# Changing Side Chains on a Two-Helix Binder for a MerR-Family Regulator

The target is a transcriptional regulator of the MerR family from Enterococcus, or possibly one domain of it. Proteins of this family bind DNA and control transcription. The binder is a small protein that meets the target with two helices. Every structure and every outcome below comes from computation; nothing was measured, and whether any of these designs really binds is unknown.

Target sequence: MRRRFDEYKKAAEMFDLSVDTLSYYERVGVIPPVHRHESGYRDYTTNDLNWIYLAKNLRNAGLSIESLIDFAQLAQLRETQNDAI

Starting binder: MKEEEEEVKAYKEKFERILRKLGEVKDDMVDELDAPIAEVEAGADDGDDDDTKELIEFLLDMKENLKEQFKVFPEYLKEFKEKKIRRIRRRNQ

Structure prediction before any mutation:
């Protein structure tokens, strides 16, 4: 299956997230580090965008950034290392 | 110790709050993807747009992945909370 980078940008716009917000979330650990192309573009997956969408909604529901970072670290470790605890 | 039990209590409350917030948002987040999907589907009435089909497939894949994440997140959080509490108690031995 082929990924479409224009679709990722459109989906991120649907969630009303700026590039600066996405970069901040990645830097502080609210979302996992996003893979980059050889050209330097972020290579967003559906999983990355789900994390961004979830993070935005939890923030809007009143979850602190600190708690969100803790949650994201937990869920990312479980998701990326399914066989490890 | 009294300080150990206060730290354990604080972690329990943090993870309970995260679980509560997850429960508050989960159904709305899944259902809210239906409107963008329908909007993209309605905009594809010229019928020649492979990019539109790929966007629809991407959003549907997002929706299914999110539903799966909500199934597993409570158990992941419970396990991590228990690990954190064990670490706190081990540190005070």
């Amino acid at each position: 299956m082929r990924r479409r980078f224009d679709e990722y940008k459109k989906a991120a716009e649907m969630f009303d997230l700026s590039v600066d917000t996405l970069s901040y979330y990645e830097r502080v650990g609210v979302i996992p580090p996003v893979h980059r192309h050889e050209s330097g573009y972020r290579d967003y997956t559906t999983n990355d965008l789900n994390w961004i969408y979830l993070a935005k909604n939890l923030r809007n529901a009143g979850l602190s950034i600190e708690s969100l970072i803790d949650f994201a670290q937990l869920a990312q470790l479980r998701e990326t290392q399914n066989d490890a605890i | 110790m009294k300080e150990e039990e206060e730290e354990v209590k604080a972690y329990k409350e943090k993870f309970e709050r995260i679980l509560r917030k997850l429960g508050e948002v989960k159904d709305d987040m899944v259902d809210e993807l239906d409107a963008p999907i329908a909007e993209v589907e309605a905009g594809a009435d010229d019928g020649d747009d492979d990019d539109t089909k790929e966007l629809i497939e991407f959003l549907l894949d997002m929706k299914e992945n999110l539903k799966e994440q909500f199934k597993v997140f409570p158990e992941y959080l419970k396990e991590f909370k228990e690990k954190k509490i064990r670490r706190i108690r081990r540190r005070n031995q």

The site on the target is mostly helical, with a short loop at G62 and L63. Its greasy surface includes the target's L49, W51, Y53, L54, L58, F71 and L74. Around these lie polar and charged residues, among them N47, N50, D70 and R78. In the starting model, binder helix 1 lay along Y53, L58 and F71 of the target, while helix 2 covered L49, L54 and L74. Each candidate below was compared with the reference, meaning the best design so far, and replaced it only if it ranked higher.

## Q69M + E79D

Both substitutions were on binder helix 2. Q69 hydrogen-bonded to the target's N47, and E79 sat near the target's R78 without firm contact. The pair left predicted binding essentially unchanged, so the reference stayed as it was. M69 packed against the target's N50, while D79 had no lasting contact. Elsewhere, the binder's E32 gained a hydrogen bond to the target's Y53. The new contacts may have offset the lost hydrogen bond.

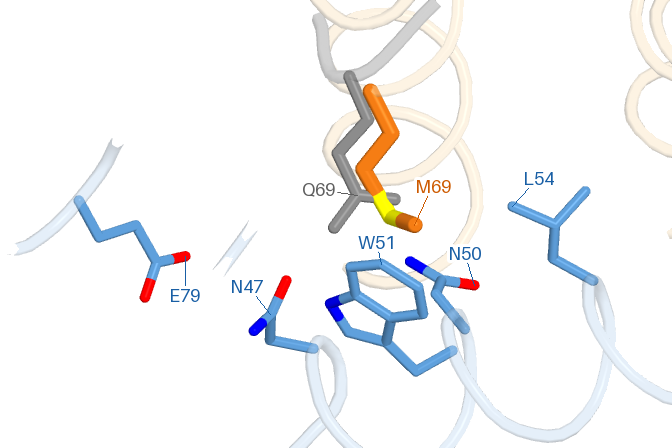
Q69M on the binder beside the target's N47, N50, W51, L54 and E79, with the old side chain gray, the new one orange and the target's residues blue. Here and below, any dashes link polar atoms that lie close in one sampled model; the discussion ignores those that don't recur across predictions.

## K21Q

K21, on binder helix 1, used its side chain to hydrogen-bond to the backbone of the target's A61, and also packed against that residue. With glutamine there, the candidate was predicted to bind more weakly, and the reference was kept. The model gave no dependable placement for Q21. Glutamine is shorter than lysine and carries no charge, so it may have been less able to hold this spot.

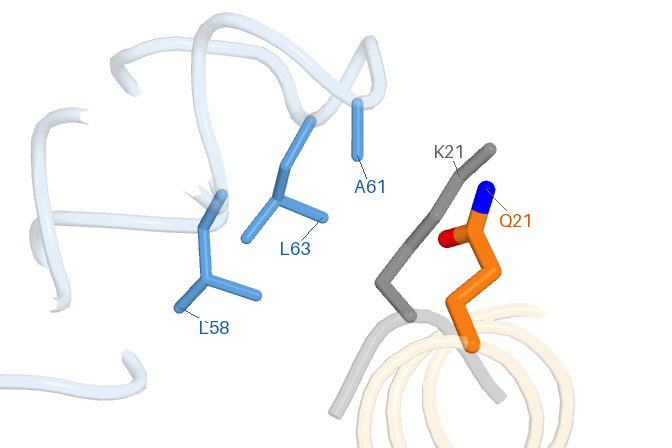
K21Q laid onto the reference's pose, with the target's L58, A61 and L63.

## F15L + F58L

On binder helix 1, F15 had no steady contact with the target. On helix 2, the binder's F58 packed against the target's T46 and L49. This candidate was predicted to bind more tightly and became the new reference, carrying both substitutions forward. L58 kept T46 and L49 and added the target's E7 and Y8, while L15 still touched nothing steadily. Leucine's smaller, non-aromatic side chain may have suited the surface better, though the two changes were not separated.

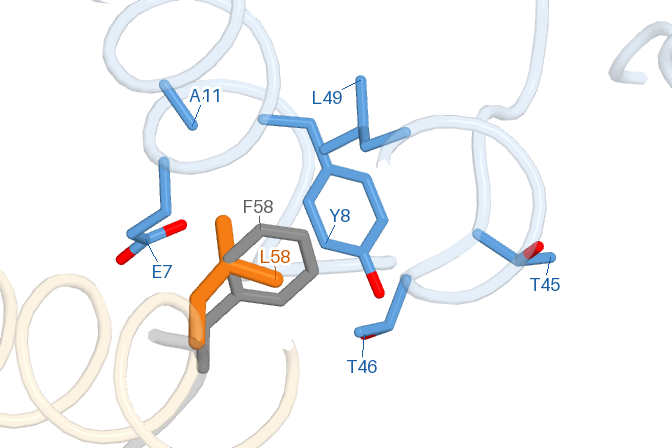
F58L on the binder with the target's E7, Y8, A11, T45, T46 and L49.

## L22R + E24L

Both positions were on binder helix 1. L22 packed against the target's L58 and F71, and E24 came near the target's A61 without settling on it. The predicted effect was strongly negative, and the reference did not change. Neither new side chain could be placed with confidence. A likely cause is that arginine brought a positive charge to a greasy patch, but E24L could have contributed too.

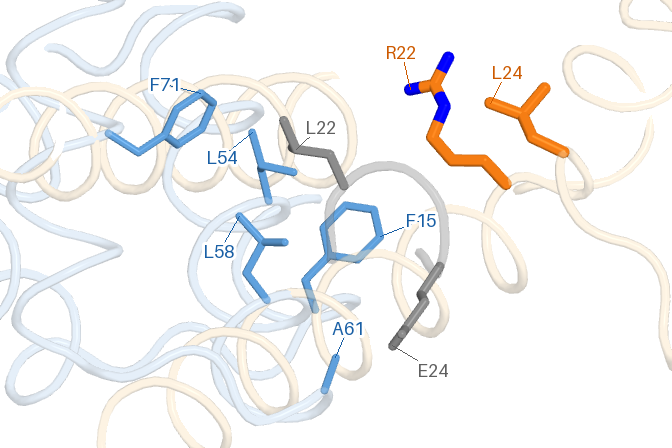
L22R and E24L laid onto the reference's pose, with the target's F15, L54, L58, A61 and F71.

## E54H + L58M

On binder helix 2, E54 packed against the target's E7 despite their matching negative charges, and L58 packed against E7, Y8, T46 and L49. The candidate ranked level with the reference, which was retained. H54 formed a hydrogen bond to the target's E7, whereas M58 kept only L49. The binder's Q69 also lost its hydrogen bond to the target's N47. Easing the clash of like charges may have balanced the lost contacts.

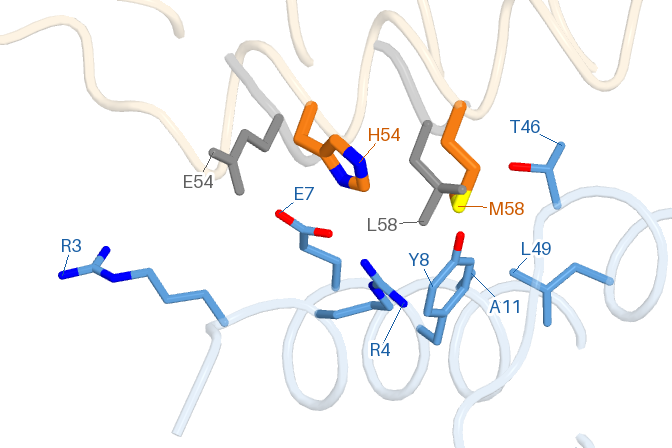
L58M and E54H on the binder with the target's R3, R4, E7, Y8, A11, T46 and L49.

## F80A

F80 lay toward the end of binder helix 2 and packed against the target's L74. Replacing it with alanine gave stronger predicted binding, and F80A joined the reference. A80 still touched the target's L74, and the binder's L77 now packed there as well. The smaller side chain may have made room for L77. As this was a single substitution, the predicted gain belongs to it alone.

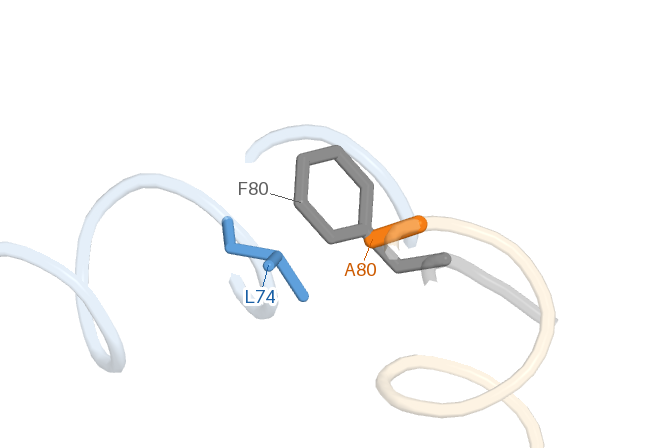
F80A on the binder beside the target's L74.

## L58M + E79N

By this point the binder's L58 packed against the target's F5, T46 and L49, and E79 had a salt bridge to the target's R78 as well as packing against it. The candidate ranked lower, leaving the reference in place. M58 only grazed T46, and N79 had no steady contact. The binder's D51 did gain a salt bridge to the target's R3. Asparagine has no charge to pair with R78, which may explain part of the loss, but the two changes came together.

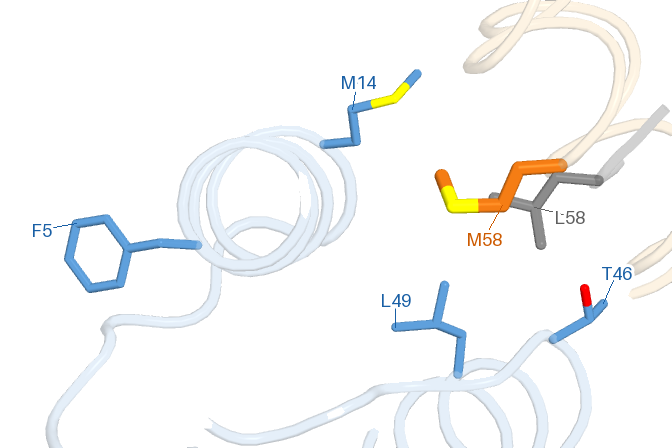
L58M on the binder with the target's F5, M14, T46 and L49.

## E32Q + E79W

E32, on binder helix 1, lay close to the target's Y53 and N57 without firm contact. E79, on helix 2, paired with and packed against the target's R78. Predicted binding was much weaker, and the reference held. Q32 sat much as E32 had. W79 still packed against R78, but the salt bridge was gone, and the binder's F73 lost its packing on the target's W51 and A75. Tryptophan's bulk does not replace glutamate's charge, a plausible part of the cause.

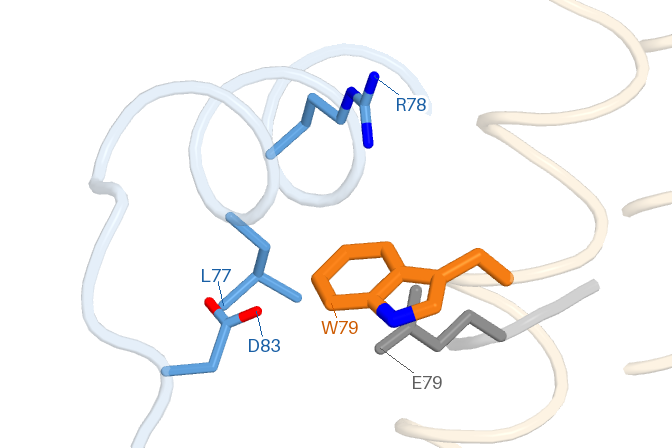
E79W on the binder with the target's L77, R78 and D83.

## L22M + L58F

The binder's L22 packed against the target's L58 and F71, and the binder's own L58 against the target's F5, T46 and L49. With both substituted, the candidate ranked far lower, and the reference was unaltered. M22 kept F71 but lost the target's L58; F58 kept T46 and L49 but lost F5. Both new side chains are nonpolar, and these modest contact losses do not fully account for so large a predicted drop.

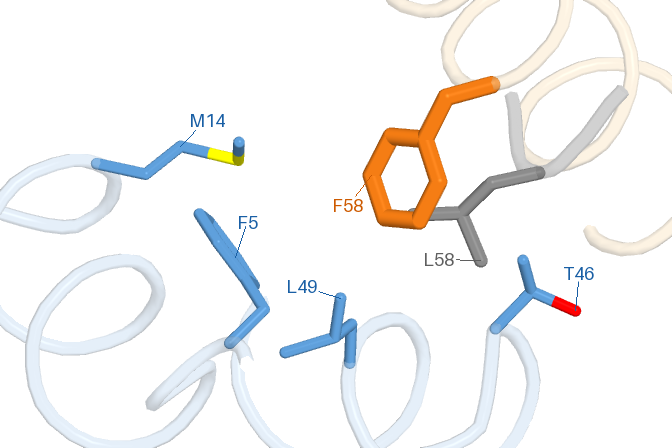
L58F on the binder with the target's F5, M14, T46 and L49.

## E32G + L55Y

E32 was still only close to the target's Y53 and N57, and L55, on binder helix 2, had no steady contact. The predicted effect was positive, so both substitutions entered the reference. G32 remained loosely near Y53, and Y55 came only lightly against the target's M14. The binder's N65 gained a hydrogen bond to the target's N47, which may have helped. The direct contacts of the two new residues explain little, and neither can be credited alone.

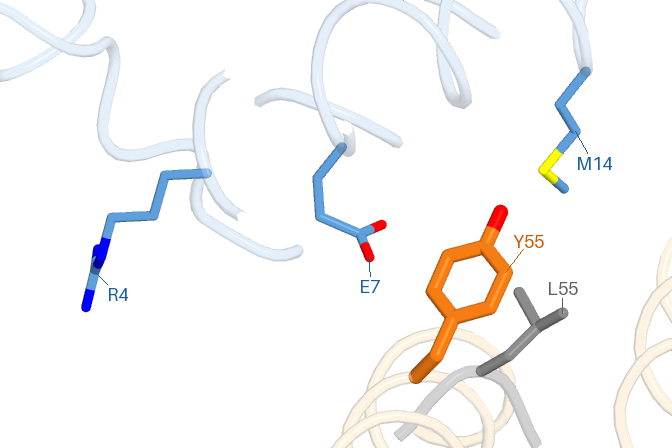
L55Y on the binder with the target's R4, E7 and M14.

## L33Q + L66F

L33, on binder helix 1, packed against the target's Y53; L66, on helix 2, packed against Y53 and L54. This pair was predicted to bind far more weakly, and the reference stood. Neither new side chain had a trustworthy position. Glutamine's polar amide probably suited this greasy region poorly, but the pair does not show how much L66F mattered.

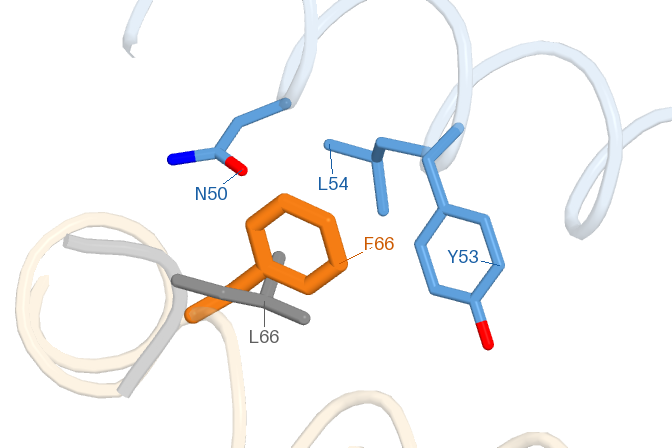
L66F on the binder with the target's N50, Y53 and L54.

## Y76M + K83E

Y76, on binder helix 2, packed against the target's A75 and R78 and hydrogen-bonded to N82. K83 had no steady contact. The candidate ranked lower than the reference, which was kept. M76 packed more widely, against the target's F71, L74, A75 and R78, but the bond to N82 was gone. The binder's N65 also lost its hydrogen bonds to the target's N47 and N50. Methionine lacks tyrosine's hydroxyl, which may be why wider packing did not compensate.

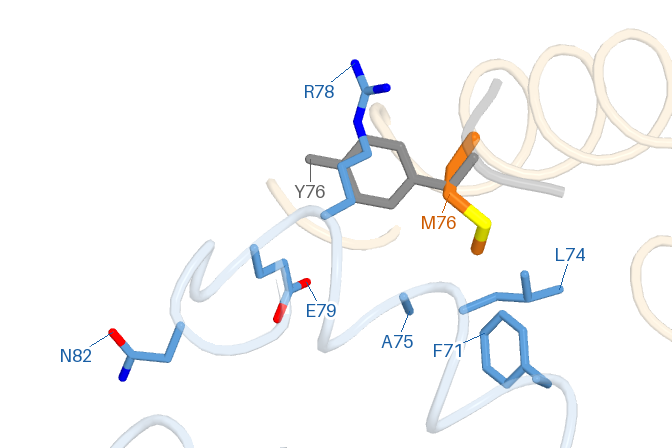
Y76M on the binder with the target's F71, L74, A75, R78, E79 and N82.

## I18S + D51E

On binder helix 1, I18 packed against the target's S67 and F71. On helix 2, D51 packed against the target's R3 and formed a salt bridge with it. Predicted binding fell sharply, and the reference was not replaced. S18 kept only F71, and E51 left R3 for a loose approach to the target's K10. The salt bridge between the binder's K14 and the target's D70 also vanished. Serine offers less nonpolar surface than isoleucine, a likely contributor, but the shares of the two changes are unknown.

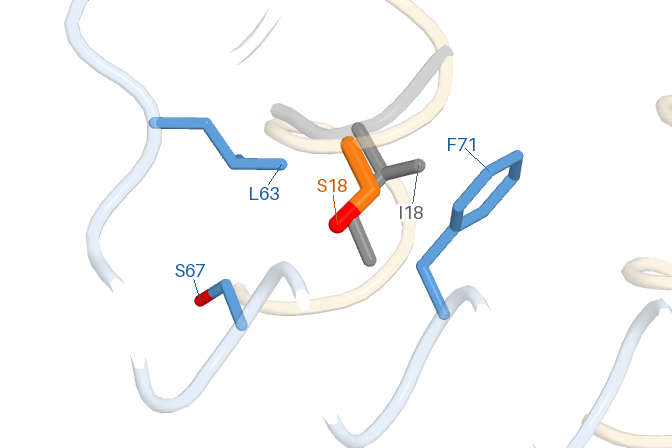
I18S on the binder with the target's L63, S67 and F71.

## Y76M

Here methionine replaced Y76 by itself, against the same tyrosine contacts with the target's A75, R78 and N82. The candidate was predicted to bind more weakly, and the reference remained. M76 again reached F71, L74, A75 and R78 without the hydrogen bond to N82, and the binder's N65 again lost its bonds to N47 and N50. So Y76M was enough for a predicted loss without K83E, consistent with a role for the tyrosine's hydroxyl.

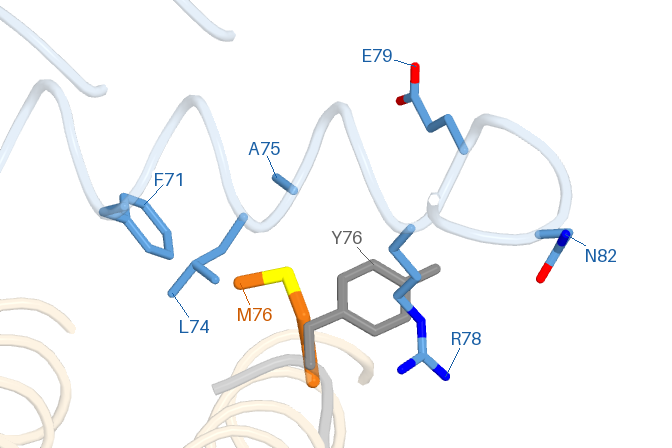
Y76M as a single substitution on the binder, with the target's F71, L74, A75, R78, E79 and N82.

## D28N + F73V

D28, on binder helix 1, came near the target's Y53 without firm contact. F73, on helix 2, packed against the target's W51, L54, F71 and A75. The predicted effect was heavily negative, and the reference carried on unchanged. N28 sat much as D28 had, while V73 kept only F71. Valine is smaller and has no aromatic ring, so it probably could not cover the same surface, though D28N was not tested separately.

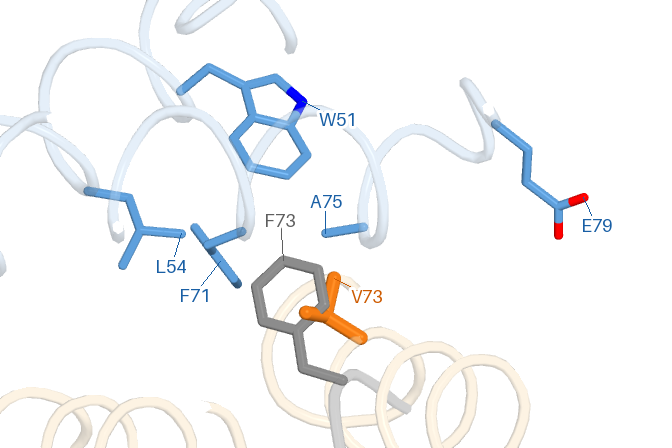
F73V on the binder with the target's W51, L54, F71, A75 and E79.

## M29H + F73Y

M29, on binder helix 1, packed against the target's Y53, L54 and N57, and its backbone hydrogen-bonded to Y53. F73 packed against W51, L54, F71 and A75. This candidate ranked far below the reference, which was retained. Neither H29 nor Y73 could be located reliably. Both substitutions added polarity where the binder had been greasy, a possible reason, but their effects cannot be told apart.

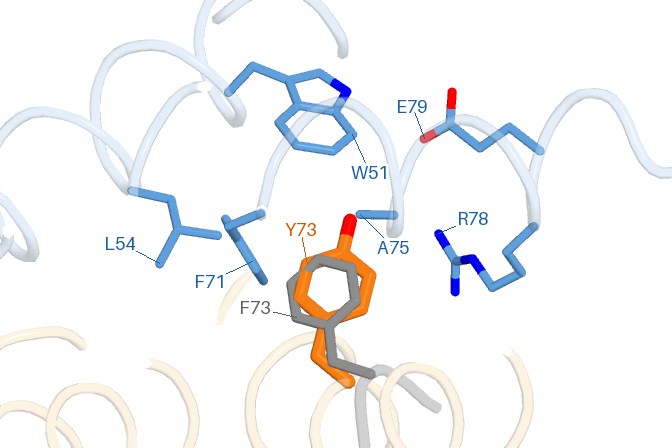
F73Y on the binder with the target's W51, L54, F71, A75, R78 and E79.

## L33Q

Glutamine was placed at L33 alone, where leucine packed against the target's Y53. Predicted binding was again much weaker, and the reference kept its place. Q33 had no settled position in the model. This single substitution was enough for a large predicted loss without L66F, in keeping with a need for a nonpolar side chain beside Y53.

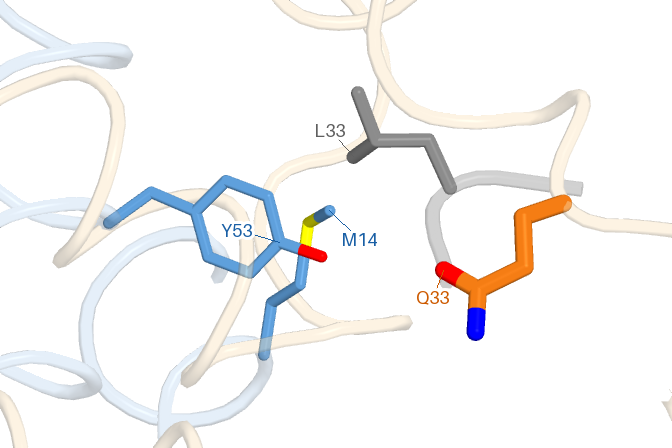
L33Q laid onto the reference's pose, with the target's M14 and Y53.

## Y76S

Serine replaced Y76, which had packed against the target's A75 and R78 and hydrogen-bonded to N82. The candidate ranked lower, and the reference was left as it stood. S76 formed a hydrogen bond to R78 but lost the other contacts, and the binder's N65 lost its contacts with N47 and N50. Serine retains a hydroxyl but not the aromatic ring, which suggests that the hydroxyl alone was not enough.

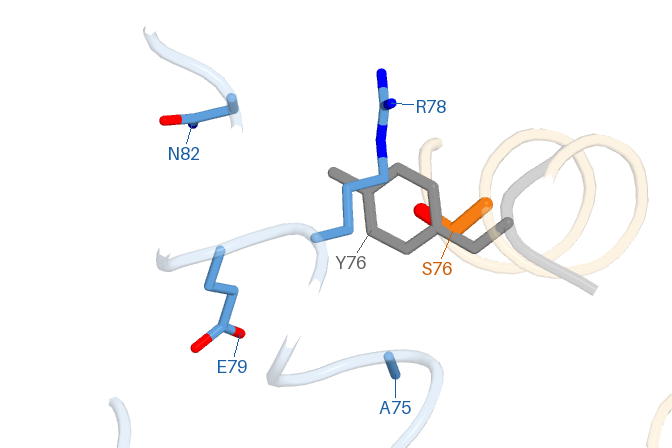
Y76S on the binder with the target's A75, R78, E79 and N82.

## The best design

The overall best was the reference formed by E32G + L55Y on top of the earlier gains. It differed from the start by F15L, E32G, L55Y, F58L and F80A, and its predicted binding was far stronger than the starting design's.

Best binder: MKEEEEEVKAYKEKLERILRKLGEVKDDMVDGLDAPIAEVEAGADDGDDDDTKEYIELLLDMKENLKEQFKVFPEYLKEAKEKKIRRIRRRNQ

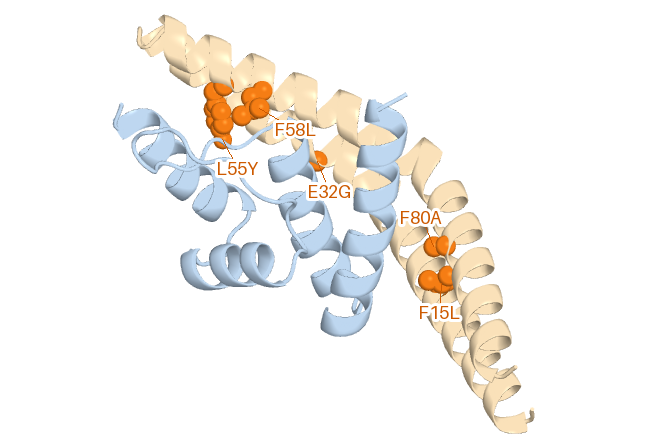
The whole complex, with the target pale blue, the binder pale orange and the side chains that differ from the start shown as orange spheres.

## What this target wants from a binder

The predictions favor a greasy seam along both binder helices. L33 has the clearest support: glutamine there was enough for a large predicted loss. Leucine at 22, isoleucine at 18, methionine at 29 and phenylalanine at 73 also look worth keeping. They meet the target's Y53, L54, L58 and F71, and every candidate that changed them ranked far lower, though always alongside another substitution.

Size matters as well as greasiness. Alanine at 80 was favored over phenylalanine beside the target's L74. Leucine at 58 is a reasonable choice near T46 and L49, but it was never tested apart from other changes.

Around the seam, matched polar contacts appear useful. K21 suits the backbone of A61, and Y76 seems to need both its ring and its hydroxyl near A75, R78 and N82. D51 opposite R3 and E79 opposite R78 offer sensible charge pairing. The evidence for these two is less certain: both were changed only in pairs, and E79D came with no predicted loss in the starting design.

The predictions advise against placing polar or charged side chains in the seam, and against trading away Y76 for broader packing alone. G32 and Y55 are worth keeping together, since their separate contributions remain unknown.